# A nanobody against a HEPN domain-containing protein

The surface covered by the nanobody comprised two helical stretches and their connecting loop on a HEPN domain-containing protein from Thermoprotei. It combined acidic side chains with aliphatic ones and a histidine.

Target sequence: MIREEALDWLEGALVDLNEAKEAFKRGSYHLAVFLSHQAVEKALKAYIIGFKRVRPPRSHDLLELLHVAGLELEVSDVELLTELSPYYVIARYPNAGLRKPWREIAEGTARRFLSIAEKVVHLVKQMFNHSS

Starting nanobody: QVQLQESGGGLVQAGESLRLSCAASGGTSSITVMGWFRQAPGKEREFVASILVKSGRSYAMDFVKGRFTISRDNSKNTLYLQMNSLKPEDTAVYYCAAAVGRYYPLRPDGYDYWGQGTQVTVSS

Folding the sequences together gives this model.
Amino acid sequence: MIREEALDWLEGALVDLNEAKEAFKRGSYHLAVFLSHQAVEKALKAYIIGFKRVRPPRSHDLLELLHVAGLELEVSDVELLTELSPYYVIARYPNAGLRKPWREIAEGTARRFLSIAEKVVHLVKQMFNHSS
Amino acid sequence: QVQLQESGGGLVQAGESLRLSCAASGGTSSITVMGWFRQAPGKEREFVASILVKSGRSYAMDFVKGRFTISRDNSKNTLYLQMNSLKPEDTAVYYCAAAVGRYYPLRPDGYDYWGQGTQVTVSS
């Protein structure tokens, strides 16, 4: 039986994914990428709890979470997740004394990150649907 | 076909270091993941560490984390495993492996090509 905690993480992932899509539509690409990261993190934690039956690492590193989850993906998708992995924080200081303390994110880059987030979240969701 | 050849194994004392090498040849441009596995006598082959060819991002199992470092020299098509603070429990045949396309690094069946292995023996 799938644990309620795992389903709570999955629900959070779906909420974050939907909010990432809305941020992308508004042109808020840094927010869309942050929420894409959060959606993937929550989906992987949901899978670890629900299917591996262990406590997920306290980690924002998507590659570490993917290894613990044991999900098989195309290597090109995994490489994109490694590029997404540093975006677990929202840049809040446009003038914090660094030349570019935040990364300016192009629409195409945000679209690629949103697309991989959608793919991973839906893969995990399908795994829960199959097991029910 | 990709061919993998390990070297650098041997007999060492506990606490010492070894560096394993794995030379890749053949159609190496198709390789997307490389990794190290080990097999102790009477045990199943187990994952040690992997590295993504494009990004260079790596992952190592907790039982070797902080002691073993995986790396790759793209110009020489050579995979390395730096093994520090060796313990008798690290005694095994170490295998180099490579994969094209799919990423499931923890399982041997996720890898398409294998070397013959190199023996590492750690005495107390």

All structures and changes in binding described here were computed, not measured. Numbering runs sequentially along each chain rather than following an antibody scheme. Each round mutated the working design, the best nanobody so far, and was judged against it.

## CDR3 and CDR1 near the target loop

Round 1 changed L to N at position 106, where leucine had rested against target H67. All told, the variant was predicted to bind more strongly, and it became the working design. N106 hydrogen-bonded to the backbone and side chain of H67, which binder F47 now also touched. A polar amide probably suited the histidine better.

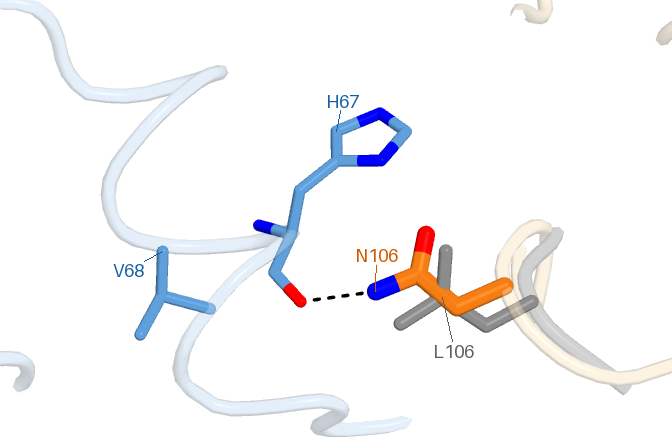
L to N at position 106 beside target H67 and V68, with the old side chain gray, the new orange and target residues blue. Each close-up shows one of several predicted models, with close polar atoms joined by dashes; the description keeps to bonds found in a majority of the models.

Round 2 changed T to N at position 32, against target V75, and Y to S at position 104, against target G70 and E72. The variant was expected to associate more readily and was kept. N32 still met V75, S104 retained only E72, and binder P105 gained target L66. Binder Y103 lost hydrophobic contacts, however, leaving the improvement without a clear explanation.

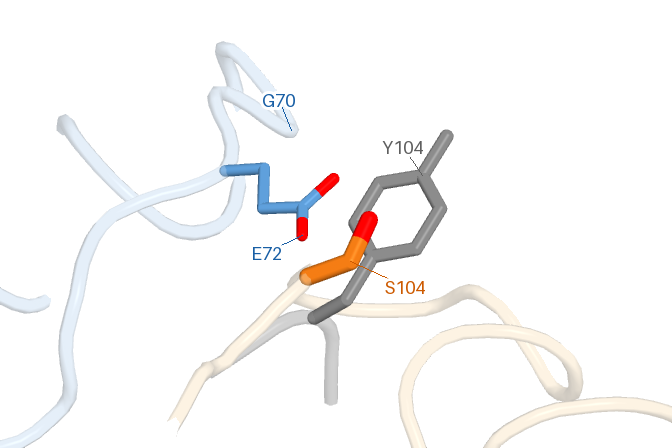
Y to S at position 104, with target G70 and E72.

## Helix and loop contacts across the CDRs

Round 3 changed L to T at position 52, which touched target V78 and E79, and R to E at position 57, which formed a salt bridge with target D61 and touched L63 and T82. This form gripped far less tightly in the prediction. No reliable pose emerged, although lost packing and repulsion from D61 were plausible causes.

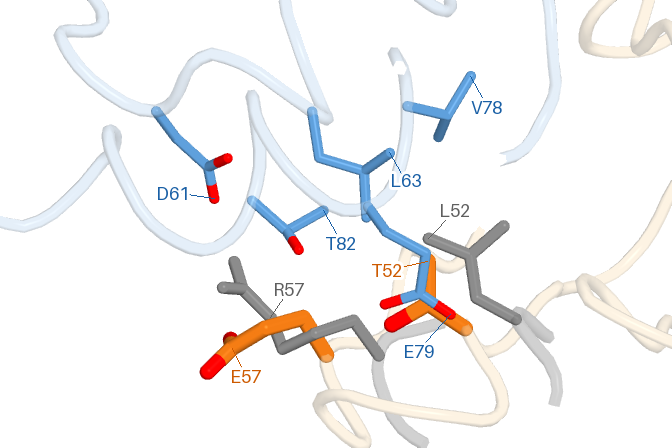
L to T at position 52 and R to E at position 57, with target D61, V78 and E79.

Round 4 changed K to Y at position 54 and S to A at position 55, both hydrogen-bonded to target E79, and Y to E at position 59, against target E64 and H67. Predicted affinity declined sharply. The binder could not be placed with confidence; a lost hydroxyl near E79 or an added acid near E64 may have contributed.

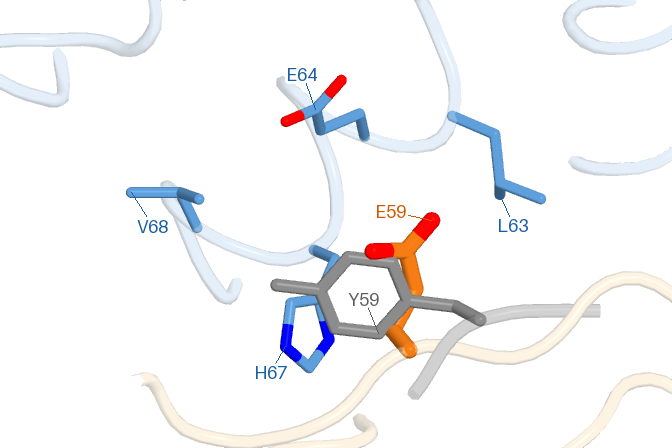
Y to E at position 59, with target E64 and H67.

Round 5 changed V to T at position 33, R to G at position 102 and Y to R at position 103. The old residues had met target V75, E72, and H67, L73 and V78, respectively. Computed binding was much weaker. The pose was uncertain, perhaps because the E72 salt bridge and aromatic packing were removed together.

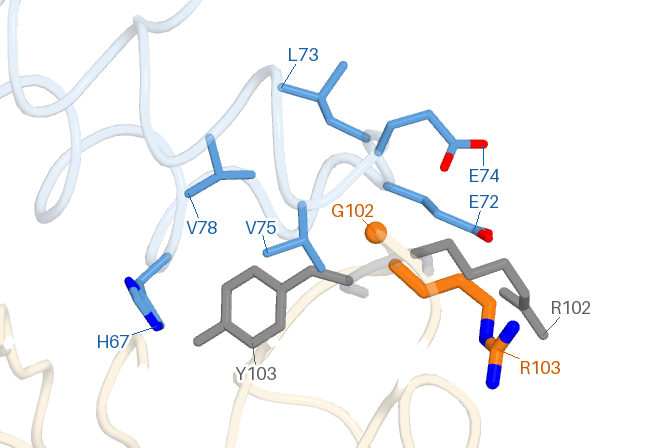
Y to R at position 103 and R to G at position 102, overlaid on the earlier pose near target H67 and E72.

Round 6 changed Y to I at position 59, Y to M at position 103 and P to Q at position 105, all neighbors of target H67. The variant was predicted to associate less readily. M103 kept the backbone bond to target L73 but lost the tyrosine's hydrogen bond and packing with H67, a possible cause.

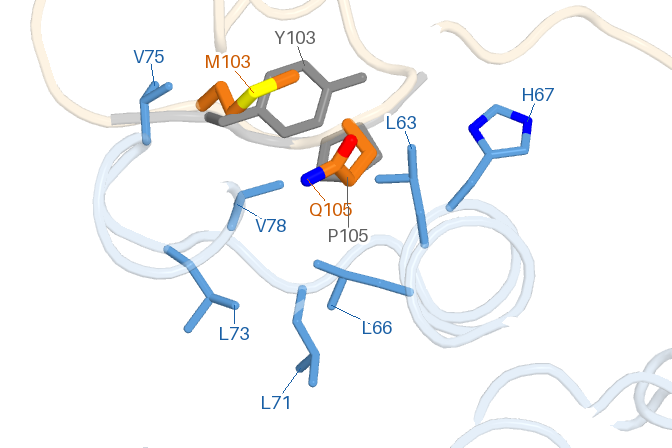
Y to M at position 103 and P to Q at position 105, with target L66, H67 and L73.

Round 7 changed N to D at position 32, L to Y at position 52 and P to I at position 105, whose target partners included V75, V78 and H67, respectively. The modelled grip was far looser. I105 touched L66 and V78 but not H67, and binder K54 and S55 lost their backbone bonds to target E79. Added bulk may have displaced CDR2.

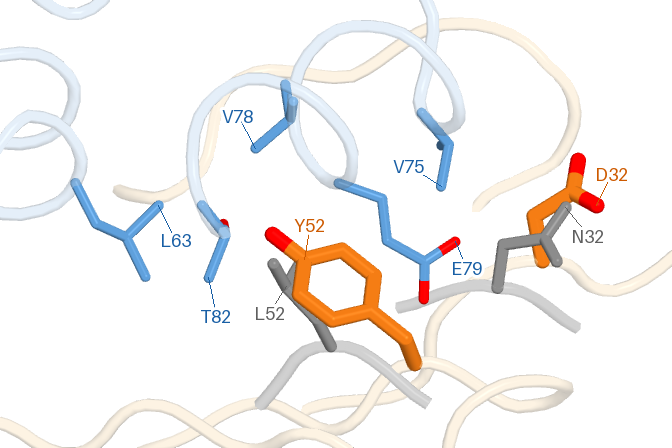
L to Y at position 52 and N to D at position 32, with target V75, V78 and E79.

Round 8 changed S to R at position 50, hydrogen-bonded to target H67, and Y to H at position 59, against target E64 and H67. Computed affinity fell steeply. No dependable pose was found, but arginine may have been too large for the serine's place.

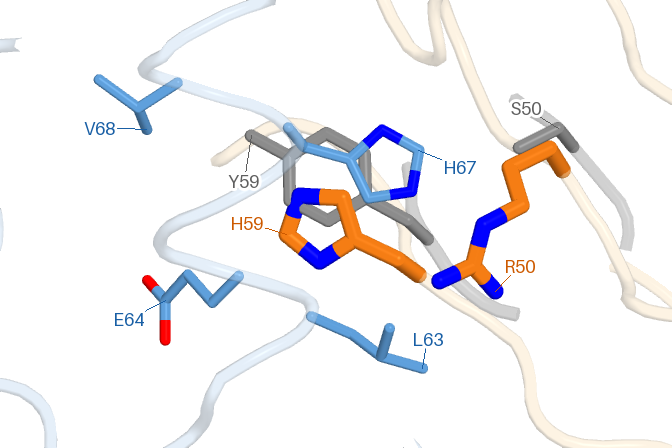
Y to H at position 59 and S to R at position 50, with target E64 and H67.

## The periphery and the helical face

Round 9 changed P to A at position 108, which had no lasting target contact. The variant was predicted to bind more strongly and was carried forward. A108 had no lasting contact either, but binder Y103 regained target V75 and binder P105 reached target L71. Removing the proline possibly let CDR3 settle differently.

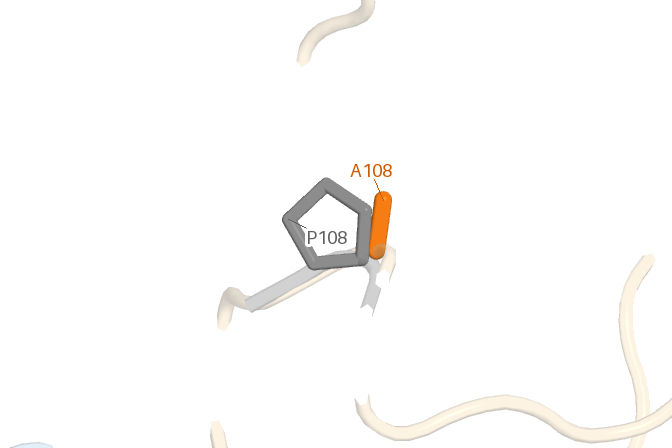
P to A at position 108, with no target residue near enough to draw.

Round 10 changed L to D at position 52, against target V78 and E79, along with Y to Q at position 59 and P to F at position 105, both against target H67. Association was expected to be far poorer. The pose was unresolved, though a carboxylate would probably fit badly beside V78 and E79.

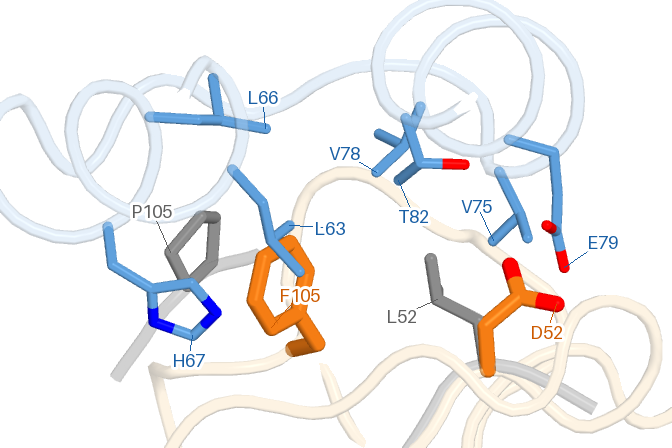
P to F at position 105 and L to D at position 52, overlaid on the earlier pose near target H67, V78 and E79.

Round 11 changed only R to L at position 57, then resting on target T82. This form was predicted to hold far less tightly. Leucine still touched T82, but binder K54 and S55 lost their backbone bonds to target E79. Arginine's charge may have helped seat CDR2 on this acidic surface.

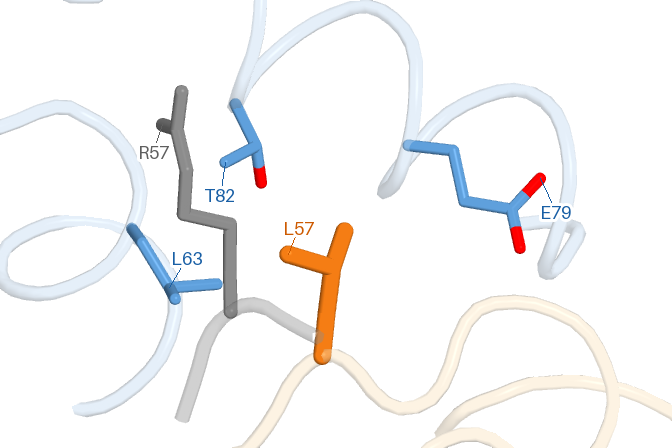
R to L at position 57, with target L63, E79 and T82.

Round 12 changed S to G at position 50, which grazed target H67, plus S to A at position 104 and N to T at position 106, hydrogen-bonded to target E72 and H67, respectively. Modelled affinity dropped greatly. The binder shifted, bringing A104 to target L73 and T106 to target G70, while CDR2 lost its backbone bonds to E79. The original polar groups may have kept CDR3 in register.

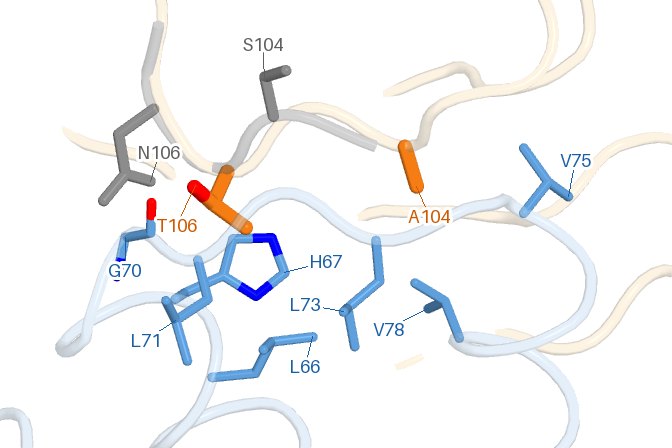
N to T at position 106 and S to A at position 104, with target H67, G70 and L73.

## Around target E72 to V75

Round 13 changed V to F at position 33, R to L at position 57 and R to H at position 102, which had met target V75, T82 and E72, respectively. Predicted binding was far weaker. H102 hydrogen-bonded to target E72 and E74 without a salt bridge, and CDR2 contacts loosened. The mutation at position 57, damaging alone, could have sufficed.

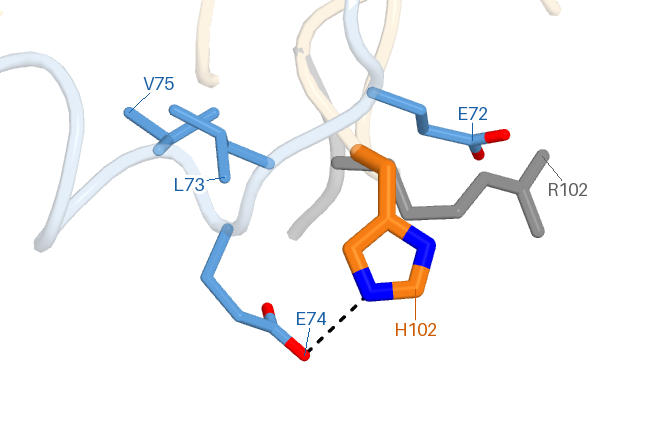
R to H at position 102, with target E72, L73 and E74.

Round 14 changed V to M at position 33, which lay against target V75. The variant was expected to associate less readily. Methionine only brushed V75, and although binder K54 gained a salt bridge with target E83, binder F47, L52 and Y59 lost contacts. A compact side chain apparently fitted better.

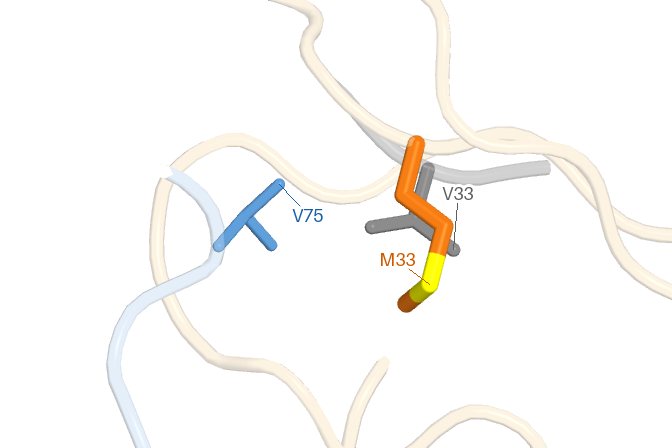
V to M at position 33, with target V75.

Round 15 changed V to L at position 100, which grazed target V75, G to D at position 101, backbone-bonded to V75, and S to R at position 104, hydrogen-bonded to target E72. The computed grip tightened, and all three mutations were kept. The V75 contacts persisted, while R104 formed a salt bridge with E72, a plausible source of the gain, though not tested alone.

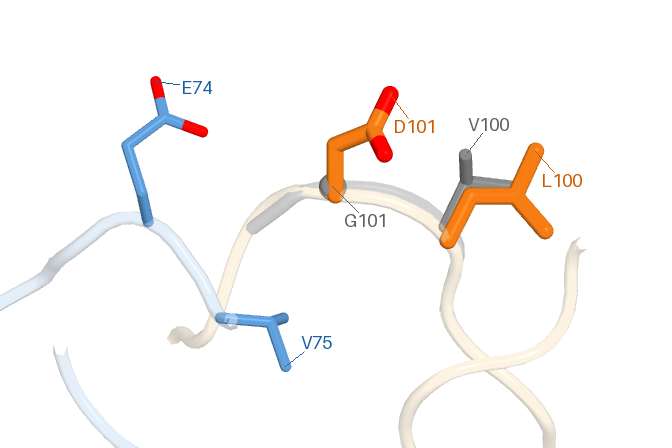
G to D at position 101 and V to L at position 100, with target E74 and V75.

Round 16 changed L back to V at position 100, on the fringe of target V75. Predicted affinity held about steady, and the working design retained leucine. Valine made equally faint contact, suggesting that the preceding gain came from position 101, 104 or both.

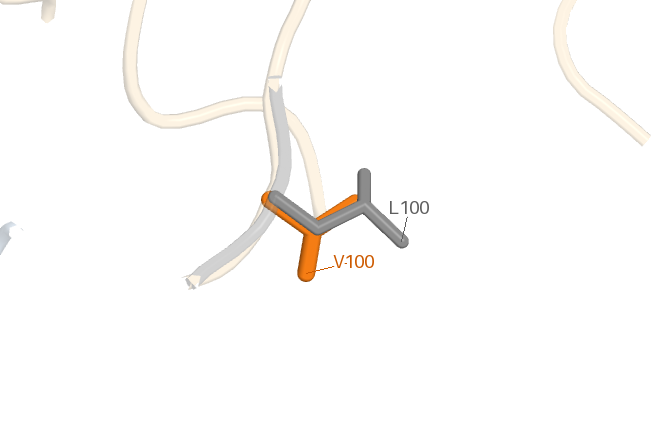
L to V at position 100, with no target residue near enough to draw.

## The interface as a whole

The best design came from round 15 and was predicted to bind far better than the start. It carried the new residues N32, L100, D101, R104, N106 and A108.

Final nanobody: QVQLQESGGGLVQAGESLRLSCAASGGTSSINVMGWFRQAPGKEREFVASILVKSGRSYAMDFVKGRFTISRDNSKNTLYLQMNSLKPEDTAVYYCAAALDRYRPNRADGYDYWGQGTQVTVSS

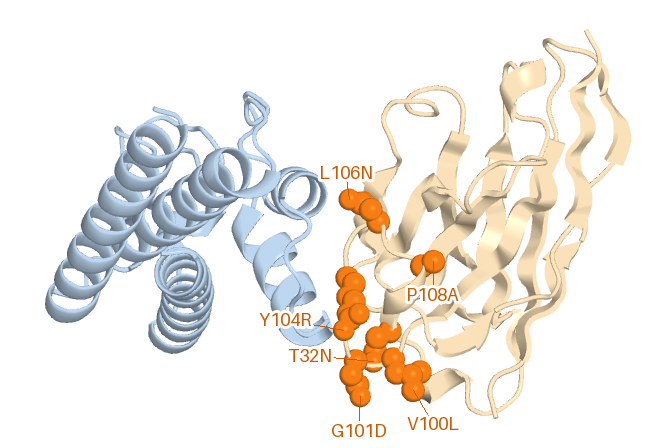
The final complex, with the target pale blue, the binder pale orange and side chains differing from the start as orange spheres.

The predictions favored surrounding target H67 with the binder's aromatic F47, Y59 and Y103, proline at 105 and an amide at 106. Along the target loop, they favored arginines at binder positions 102 and 104 facing E72, and backbone bonds from positions 101 and 103 to V75 and L73, with alanine preferred to proline at 108. On the helices, they favored compact V33 against target V75, aliphatic L52 against target V78, positively charged R57 near target D61, and hydrogen bonds from K54 and S55 to target E79.

The clearest things to avoid were leucine at binder position 57 and methionine at 33, each tested alone. Acids at 52, 57 or 59 and replacements of S50, Y59, R102, Y103 or P105 also accompanied weaker predicted binding, but only in combinations that left their individual costs uncertain.